Q: What surface does this minibinder cover on its target, a sigma factor-like helix-turn-helix DNA-binding protein from an unclassified Streptomyces?

A: A mostly helical patch near the start of the target chain, where hydrophobic side chains lie among a few charged ones. The structures and binding outcomes described here are all computed predictions, not measurements.

Q: The target sequence is MDDDDSLLADSVGKALLVALGTLTPAERLAFVLHDLFAVPYDGIADVIGTSPAATRRLVGRARRRVRGAREADPAPVSPARRRELVDAFLTTTRAGDREGLPALLDPDVVVRTEAGVTTGALAVARGAADCSRHLSGIAVPALVEGRTGIALLRDGRVERTLAFTFVHDRIAVIDITTDPARAAQLDVTLL

The starting binder is MTEEEILERIEELAREMGSDIVFEIVERLRRGKESSRARAYAIELLLEVLEEYLEEERRRRRR

Here is the predicted structure of the unmutated complex.
Amino acid sequence: MDDDDSLLADSVGKALLVALGTLTPAERLAFVLHDLFAVPYDGIADVIGTSPAATRRLVGRARRRVRGAREADPAPVSPARRRELVDAFLTTTRAGDREGLPALLDPDVVVRTEAGVTTGALAVARGAADCSRHLSGIAVPALVEGRTGIALLRDGRVERTLAFTFVHDRIAVIDITTDPARAAQLDVTLL
Amino acid sequence: MTEEEILERIEELAREMGSDIVFEIVERLRRGKESSRARAYAIELLLEVLEEYLEEERRRRRR
């Protein structure tokens, strides 16, 4: 087992989903095939029915948009600011504040779990409030595999983790590990 | 959907497209026995982008 697969997962989970929303379907497919599955331009050209040169241009535009989306965040969100956003997320979800929680989220925020993907600040806010009502443990800010997030503890053990991606001073991606056995294998540092 | 259900759907889309490349990706994913977060998300994302691409292609053919 190599840590390279974990690094790829982190790259896929950071700004990628936000950037993909700005691409055409052909650009999205070409980017995914090239950057995630290492398909050469000739192969992608066969998939989408175009020339290798046109494919190279499509992938180049997609990569530029991904880079531009990251650069449009004028500075990386500082660790202190990430902590403030996490604390606000916790406070808002515990209070059931459905109106305050969307303000912390990118409008196109993405939540990913083993079960699937949810998008949209309102849908995510509703789900977060429901999750908070059913949890019997303690939610604390944490670093999850080096990412600012939340550890959900029960009986002194990490049962779930949330790892956040921050874009434009808002939470843009939430990666949730819901399986306690998988969560126990993660590198979690409580804050 | 289970991972195998997702792979079966990707394979069906590959057949619709006539794409050996997408078939090869599915075969590579099936031979890989390790389950990781990156692999799971990549498989789901591949299905999503393929479905959207083919939906757009079908719309273009109707014009």

What does S19F+R28Y+A38V do?

A: Binder Ser19, in a loop, grazes target Val47. Binder Arg28, in helix 2, hydrogen-bonds to the target's Phe37 backbone, and Ala38, in helix 3, brushes target Leu8 and Ala9. The variant is predicted to bind far more weakly, with no reliable docked structure. Crowding or loss of the hydrogen bond could be responsible.

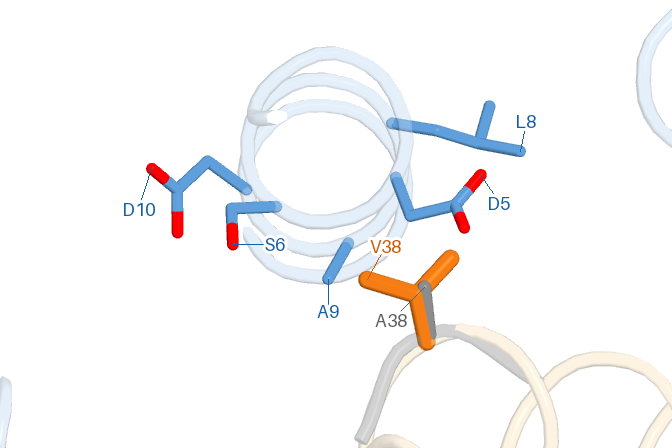
A38V laid onto the earlier pose near target Leu8 and Ala9, with the old side chain gray, the new one orange and target residues blue. Here and below, any dashes link polar atoms that lie close in one sampled model; the text goes by what most predictions agree on, which may be fewer bonds.

Q: And L45F+L46V+E52W, all in helix 3?

A: Leu45 rests against target Leu16, Leu20 and Val32, Leu46 meets target Phe37, and Glu52 forms a salt bridge with target Arg28. Predicted affinity is much lower, and the binder's placement is uncertain. Reshaping both leucines may spoil the hydrophobic fit, though no mutation is isolated.

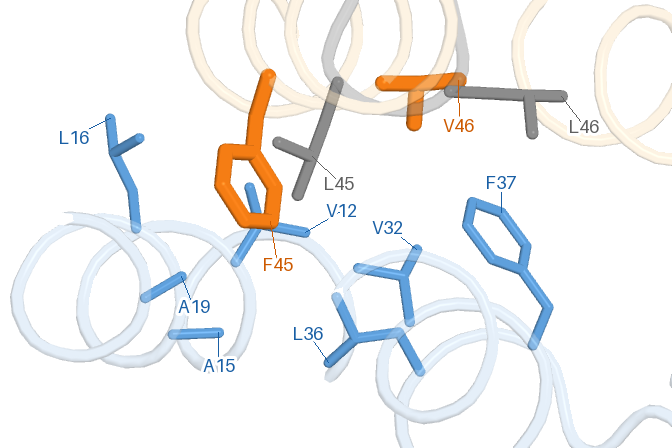
L45F and L46V with target Leu16, Val32, Leu36 and Phe37.

Q: What about A40Y+E48Y?

A: Neither helix 3 residue touches the target consistently. Predicted affinity is about unchanged. Tyr40 hydrogen-bonds to target Arg182 and Tyr48 skims target Arg28, but these contacts apparently add little. The starting design remains the running best.

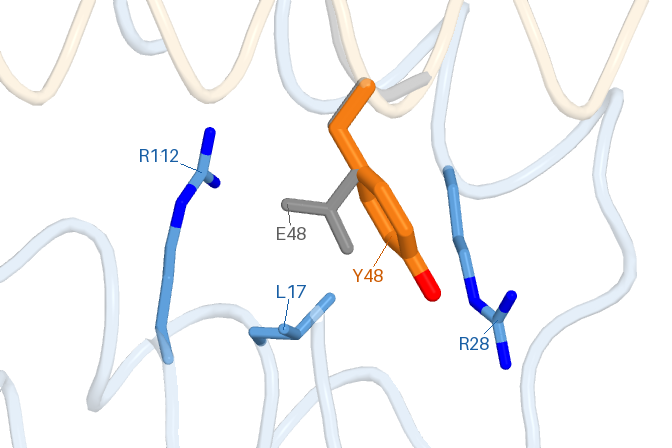
E48Y near target Leu17 and Arg28, with the old binder laid onto the new pose.

Q: How does M17I+L46F+Y53V fare?

A: Met17, in helix 1, grazes target Val47, and Leu46 meets target Phe37. Tyr53, in helix 3, lies against target Ala26, Leu29 and Ile48 and hydrogen-bonds to the Ile48 backbone. The mutations are expected to reduce affinity sharply. Val53 reaches only target Pro25 and Leu29, without the hydrogen bond. Phe46 spreads across target Leu29, Val32, Leu33 and Phe37, but binder Ala42 and Val49 lose contacts, so its bulk may displace the helix.

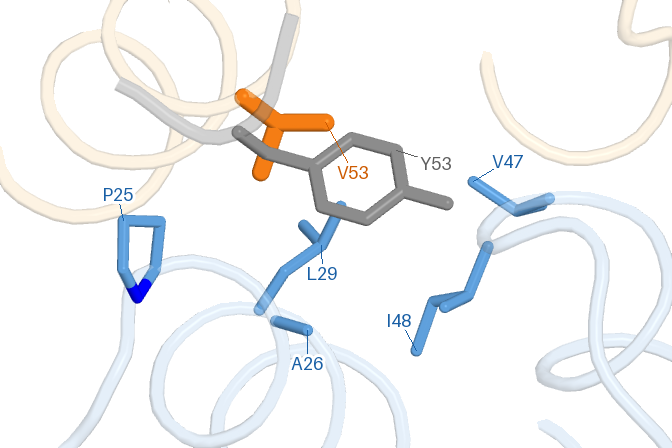
Y53V with target Pro25, Ala26, Leu29 and Ile48.

Q: What happens with R37D+E56F?

A: In helix 3, Arg37 forms a salt bridge with target Asp10, and Glu56 leans on target Pro25. The variant is predicted to bind about as tightly. Asp37 only brushes target Ser6, while Phe56 keeps the proline contact. The salt bridge seems dispensable, unless the phenylalanine compensates.

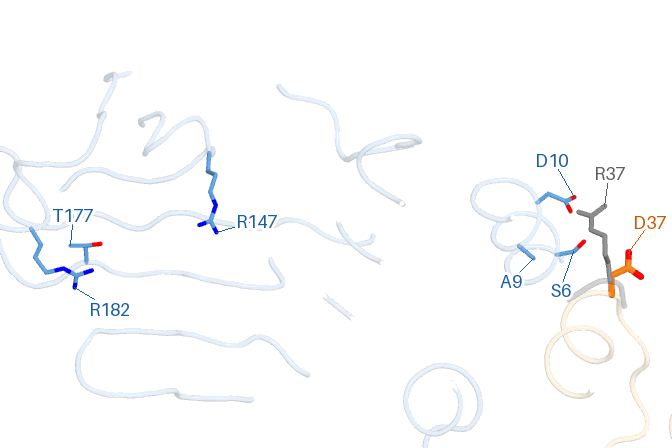
R37D with target Ser6, Ala9 and Asp10.

Q: And V22I+R28I+E56I?

A: Val22, in helix 2, lightly touches target Val47, binder Arg28 bonds to the target's Phe37 backbone, and Glu56 meets target Pro25. This combination is predicted to weaken binding. Ile22 settles against target Leu33 and Val47, and Ile56 stays on Pro25, but binder Ile28 has no lasting contact. The missing hydrogen bond is a plausible cause.

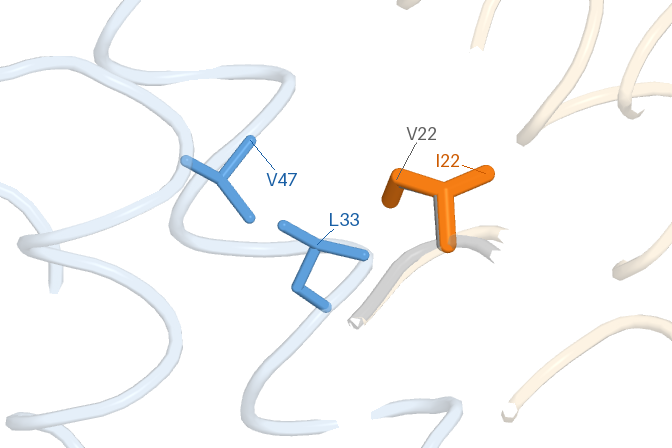
V22I beside target Leu33 and Val47, with the old binder laid onto the new pose.

Q: What does E8D+V49A do?

A: Glu8, in helix 1, is clear of the target, while Val49, in helix 3, sits against target Arg28, Leu29 and Val32. Predicted affinity is higher, making this the running best. Asp8 also stays clear, and Ala49 retains Arg28 and Leu29. Binder Tyr41 gains target Leu17, while Leu45 loses target Val32. The smaller alanine may let the helix seat better, although Asp8 could contribute indirectly.

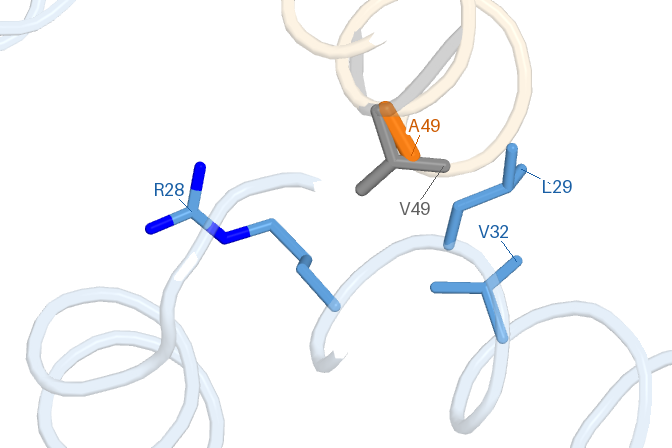
V49A with target Arg28, Leu29 and Val32, the old binder laid onto the new pose.

Q: On that background, what about M1P+I21T+A42K?

A: Met1 makes no regular target contact. Ile21, in helix 2, covers target Val39, Gly43 and Val47, and Ala42, in helix 3, adjoins target Phe37. The variant is predicted to bind more tightly and becomes the running best. Thr21 keeps those neighbors and hydrogen-bonds to the Gly43 backbone. Lys42 lies along target Leu36 and Phe37 and bonds to the Leu36 backbone. Either may help by pairing nonpolar contact with a hydrogen bond, while Pro1 stays off the interface.

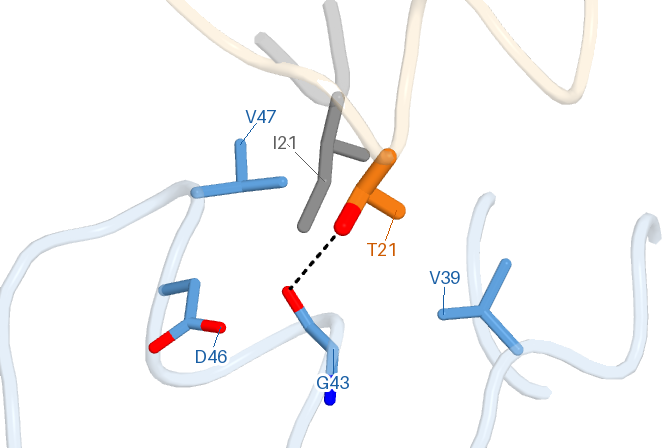
I21T with target Val39, Gly43 and Val47.

Q: How about L29A+S35R+L50R?

A: Binder Leu29, in helix 2, touches target Phe37, the loop residue Ser35 has no stable partner, and Leu50, in helix 3, touches target Leu29. A large drop in affinity is predicted, with no dependable binding geometry. Shrinking one leucine and putting a charge in place of the other probably undermines hydrophobic packing.

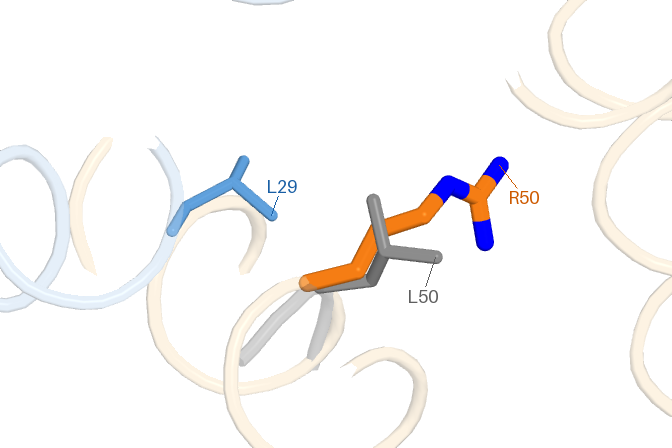
L50R beside target Leu29.

Q: And V22E+L46A+E52Q?

A: Val22 contacts target Val47, Leu46 contacts target Val32 and Phe37, and Glu52 pairs with target Arg28. These mutations are predicted to weaken binding greatly, leaving the complex poorly defined. Glu22 would bring charge to a nonpolar patch and Ala46 could leave a cavity, but their effects cannot be separated.

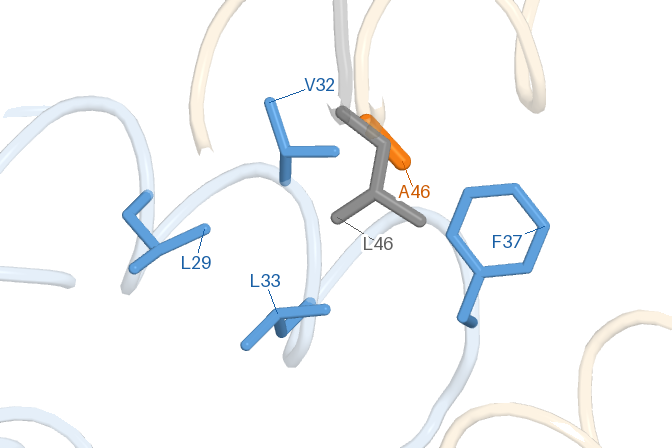
L46A with target Leu29, Val32, Leu33 and Phe37.

Q: What comes of L29I+E52L?

A: Binder Leu29 meets target Phe37, and Glu52 has its salt bridge to target Arg28. Affinity is expected to stay about level. Ile29 preserves the contact and Leu52 lies against the arginine, while binder Thr21 loses its hydrogen bond. Nonpolar contact with the arginine's long side chain may replace the charge pairing.

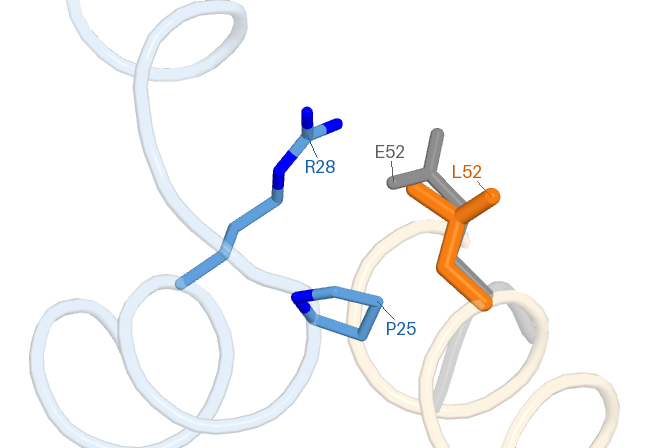
E52L with target Pro25 and Arg28.

Q: What about V22I+S35N+E52Y?

A: Val22 touches target Val47, Ser35 is free of the target, and Glu52 pairs with target Arg28. Predicted binding is essentially the same. Ile22 adds target Leu33, Asn35 remains free, and Tyr52 covers target Pro25 and Arg28. Binder Tyr53 also gains Pro25, but Thr21 loses target Gly43, so the changes may cancel. Ile22 looks tolerated, which points more toward R28I in the earlier weakening.

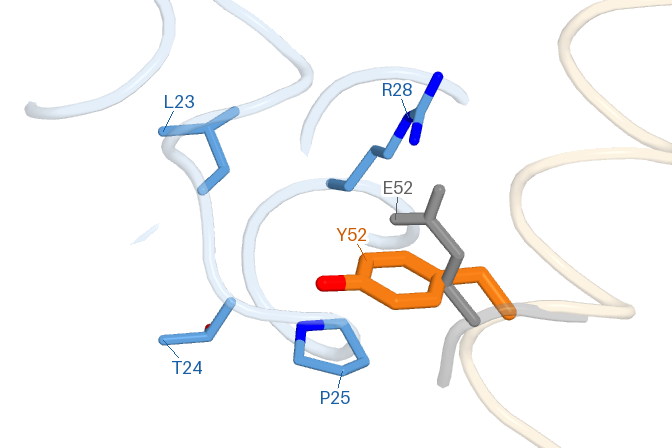
E52Y with target Thr24, Pro25 and Arg28.

Q: How does R37V+Y53T do?

A: Arg37 here only skims target Ser6 and Ala9, while Tyr53 holds target Ala26, Leu29 and Ile48, with its backbone hydrogen bond. The variant is predicted to bind much more weakly. Val37 falls out of contact, Thr53 keeps only Leu29, and binder Thr21 loses target Gly43. Since an earlier Arg37 replacement is tolerated, the shortened residue 53 is the likelier cause.

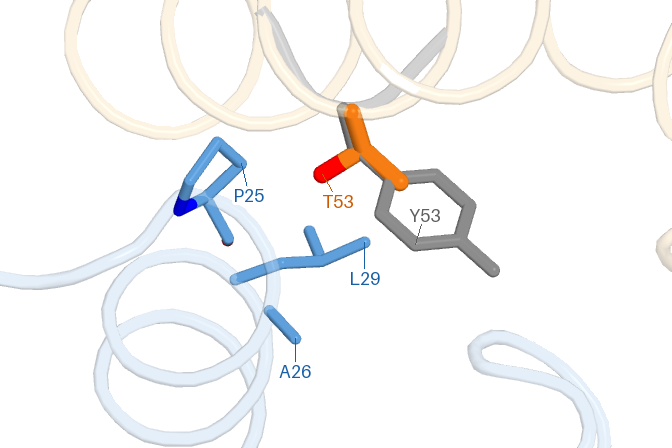
Y53T with target Pro25, Ala26 and Leu29, the old binder laid onto the new pose.

Q: And Y41M+E48Y+E52T?

A: Along helix 3, Tyr41 now grazes target Val12 and Leu17, Glu48 has no consistent partner, and Glu52 pairs with target Arg28. The combination is expected to enhance affinity and becomes the running best. Met41 lies over target Gly13, Tyr48 rests against target Leu17 and Arg28, and Thr52 hydrogen-bonds to that arginine. Binder Ala49 gains target Val32 and Tyr53 gains Pro25, though Thr21 loses Gly43. The earlier E48Y variant shows no predicted gain, so the tyrosine may need these new neighbors to fit.

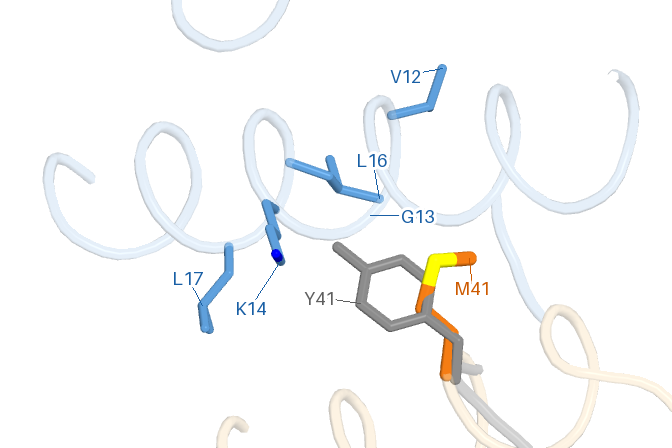
Y41M with target Val12, Gly13, Leu16 and Leu17.

Q: What does R37L+Y53R do?

A: In this background Arg37 forms the salt bridge with target Asp10, and Tyr53 spans target Pro25, Ala26, Leu29 and Ile48. Predicted affinity is lower. Leu37 trades the salt bridge for contact with target Ala9. Arg53 keeps the hydrogen bond to the Ile48 backbone but stops nestling against that residue. Its length may preserve part of tyrosine's role, explaining a milder loss than with valine or threonine.

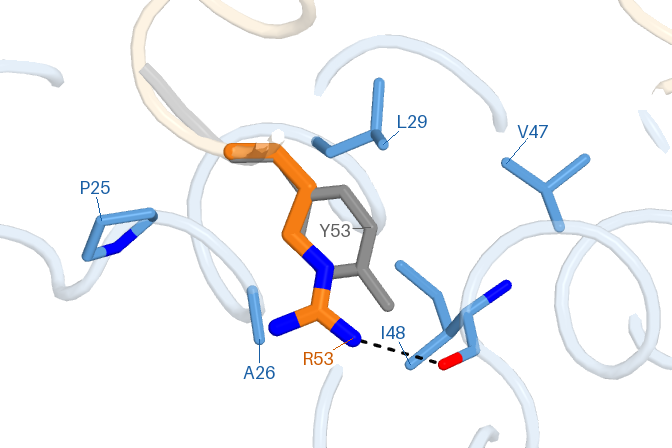
Y53R with target Pro25, Ala26, Leu29 and Ile48.

Q: Which design is best overall?

A: The one carrying M1P+E8D+I21T+Y41M+A42K+E48Y+V49A+E52T. It is predicted to bind far more tightly than the start, with a confidently modelled interface.

Its sequence is PTEEEILDRIEELAREMGSDTVFEIVERLRRGKESSRARAMKIELLLYALETYLEEERRRRRR

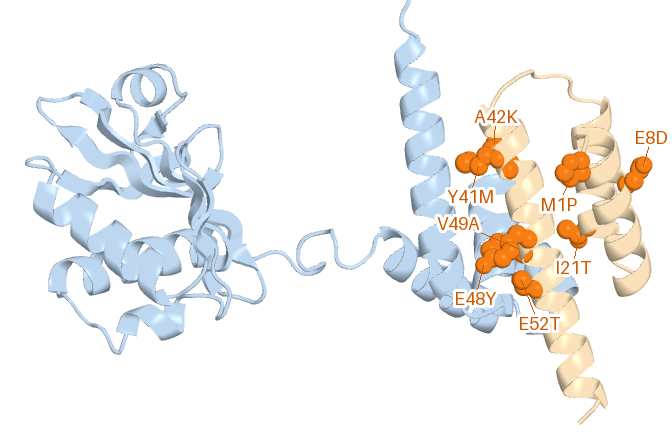
The final complex, with the target pale blue, the binder pale orange and side chains that differ from the start as orange spheres.

Q: What does this target want from a binder?

A: The predictions favor a hydrophobic face on helix 3. Binder Leu45 covers target Leu16, Leu17, Leu20 and Leu36, Leu46 meets Val32 and Phe37, and Leu50 meets Leu29. They also favor a small residue at binder position 49 and tyrosine at 53, where it offers both a ring and a hydrogen bond to the target's Ile48 backbone. From helix 2, Ile25 and leucine or isoleucine at 29 cover target Phe37.

Around that core, the favored binder has Thr21 by target Val39 and Val47, Lys42 on Phe37, Met41 over Gly13, and Tyr48 and Thr52 at Arg28. These arrive in groups, so individual credit is uncertain. Neither starting salt bridge appears essential. The predictions argue against shortening Tyr53, resizing Leu46, putting charge into the hydrophobic patch or, more tentatively, replacing the binder's own Arg28.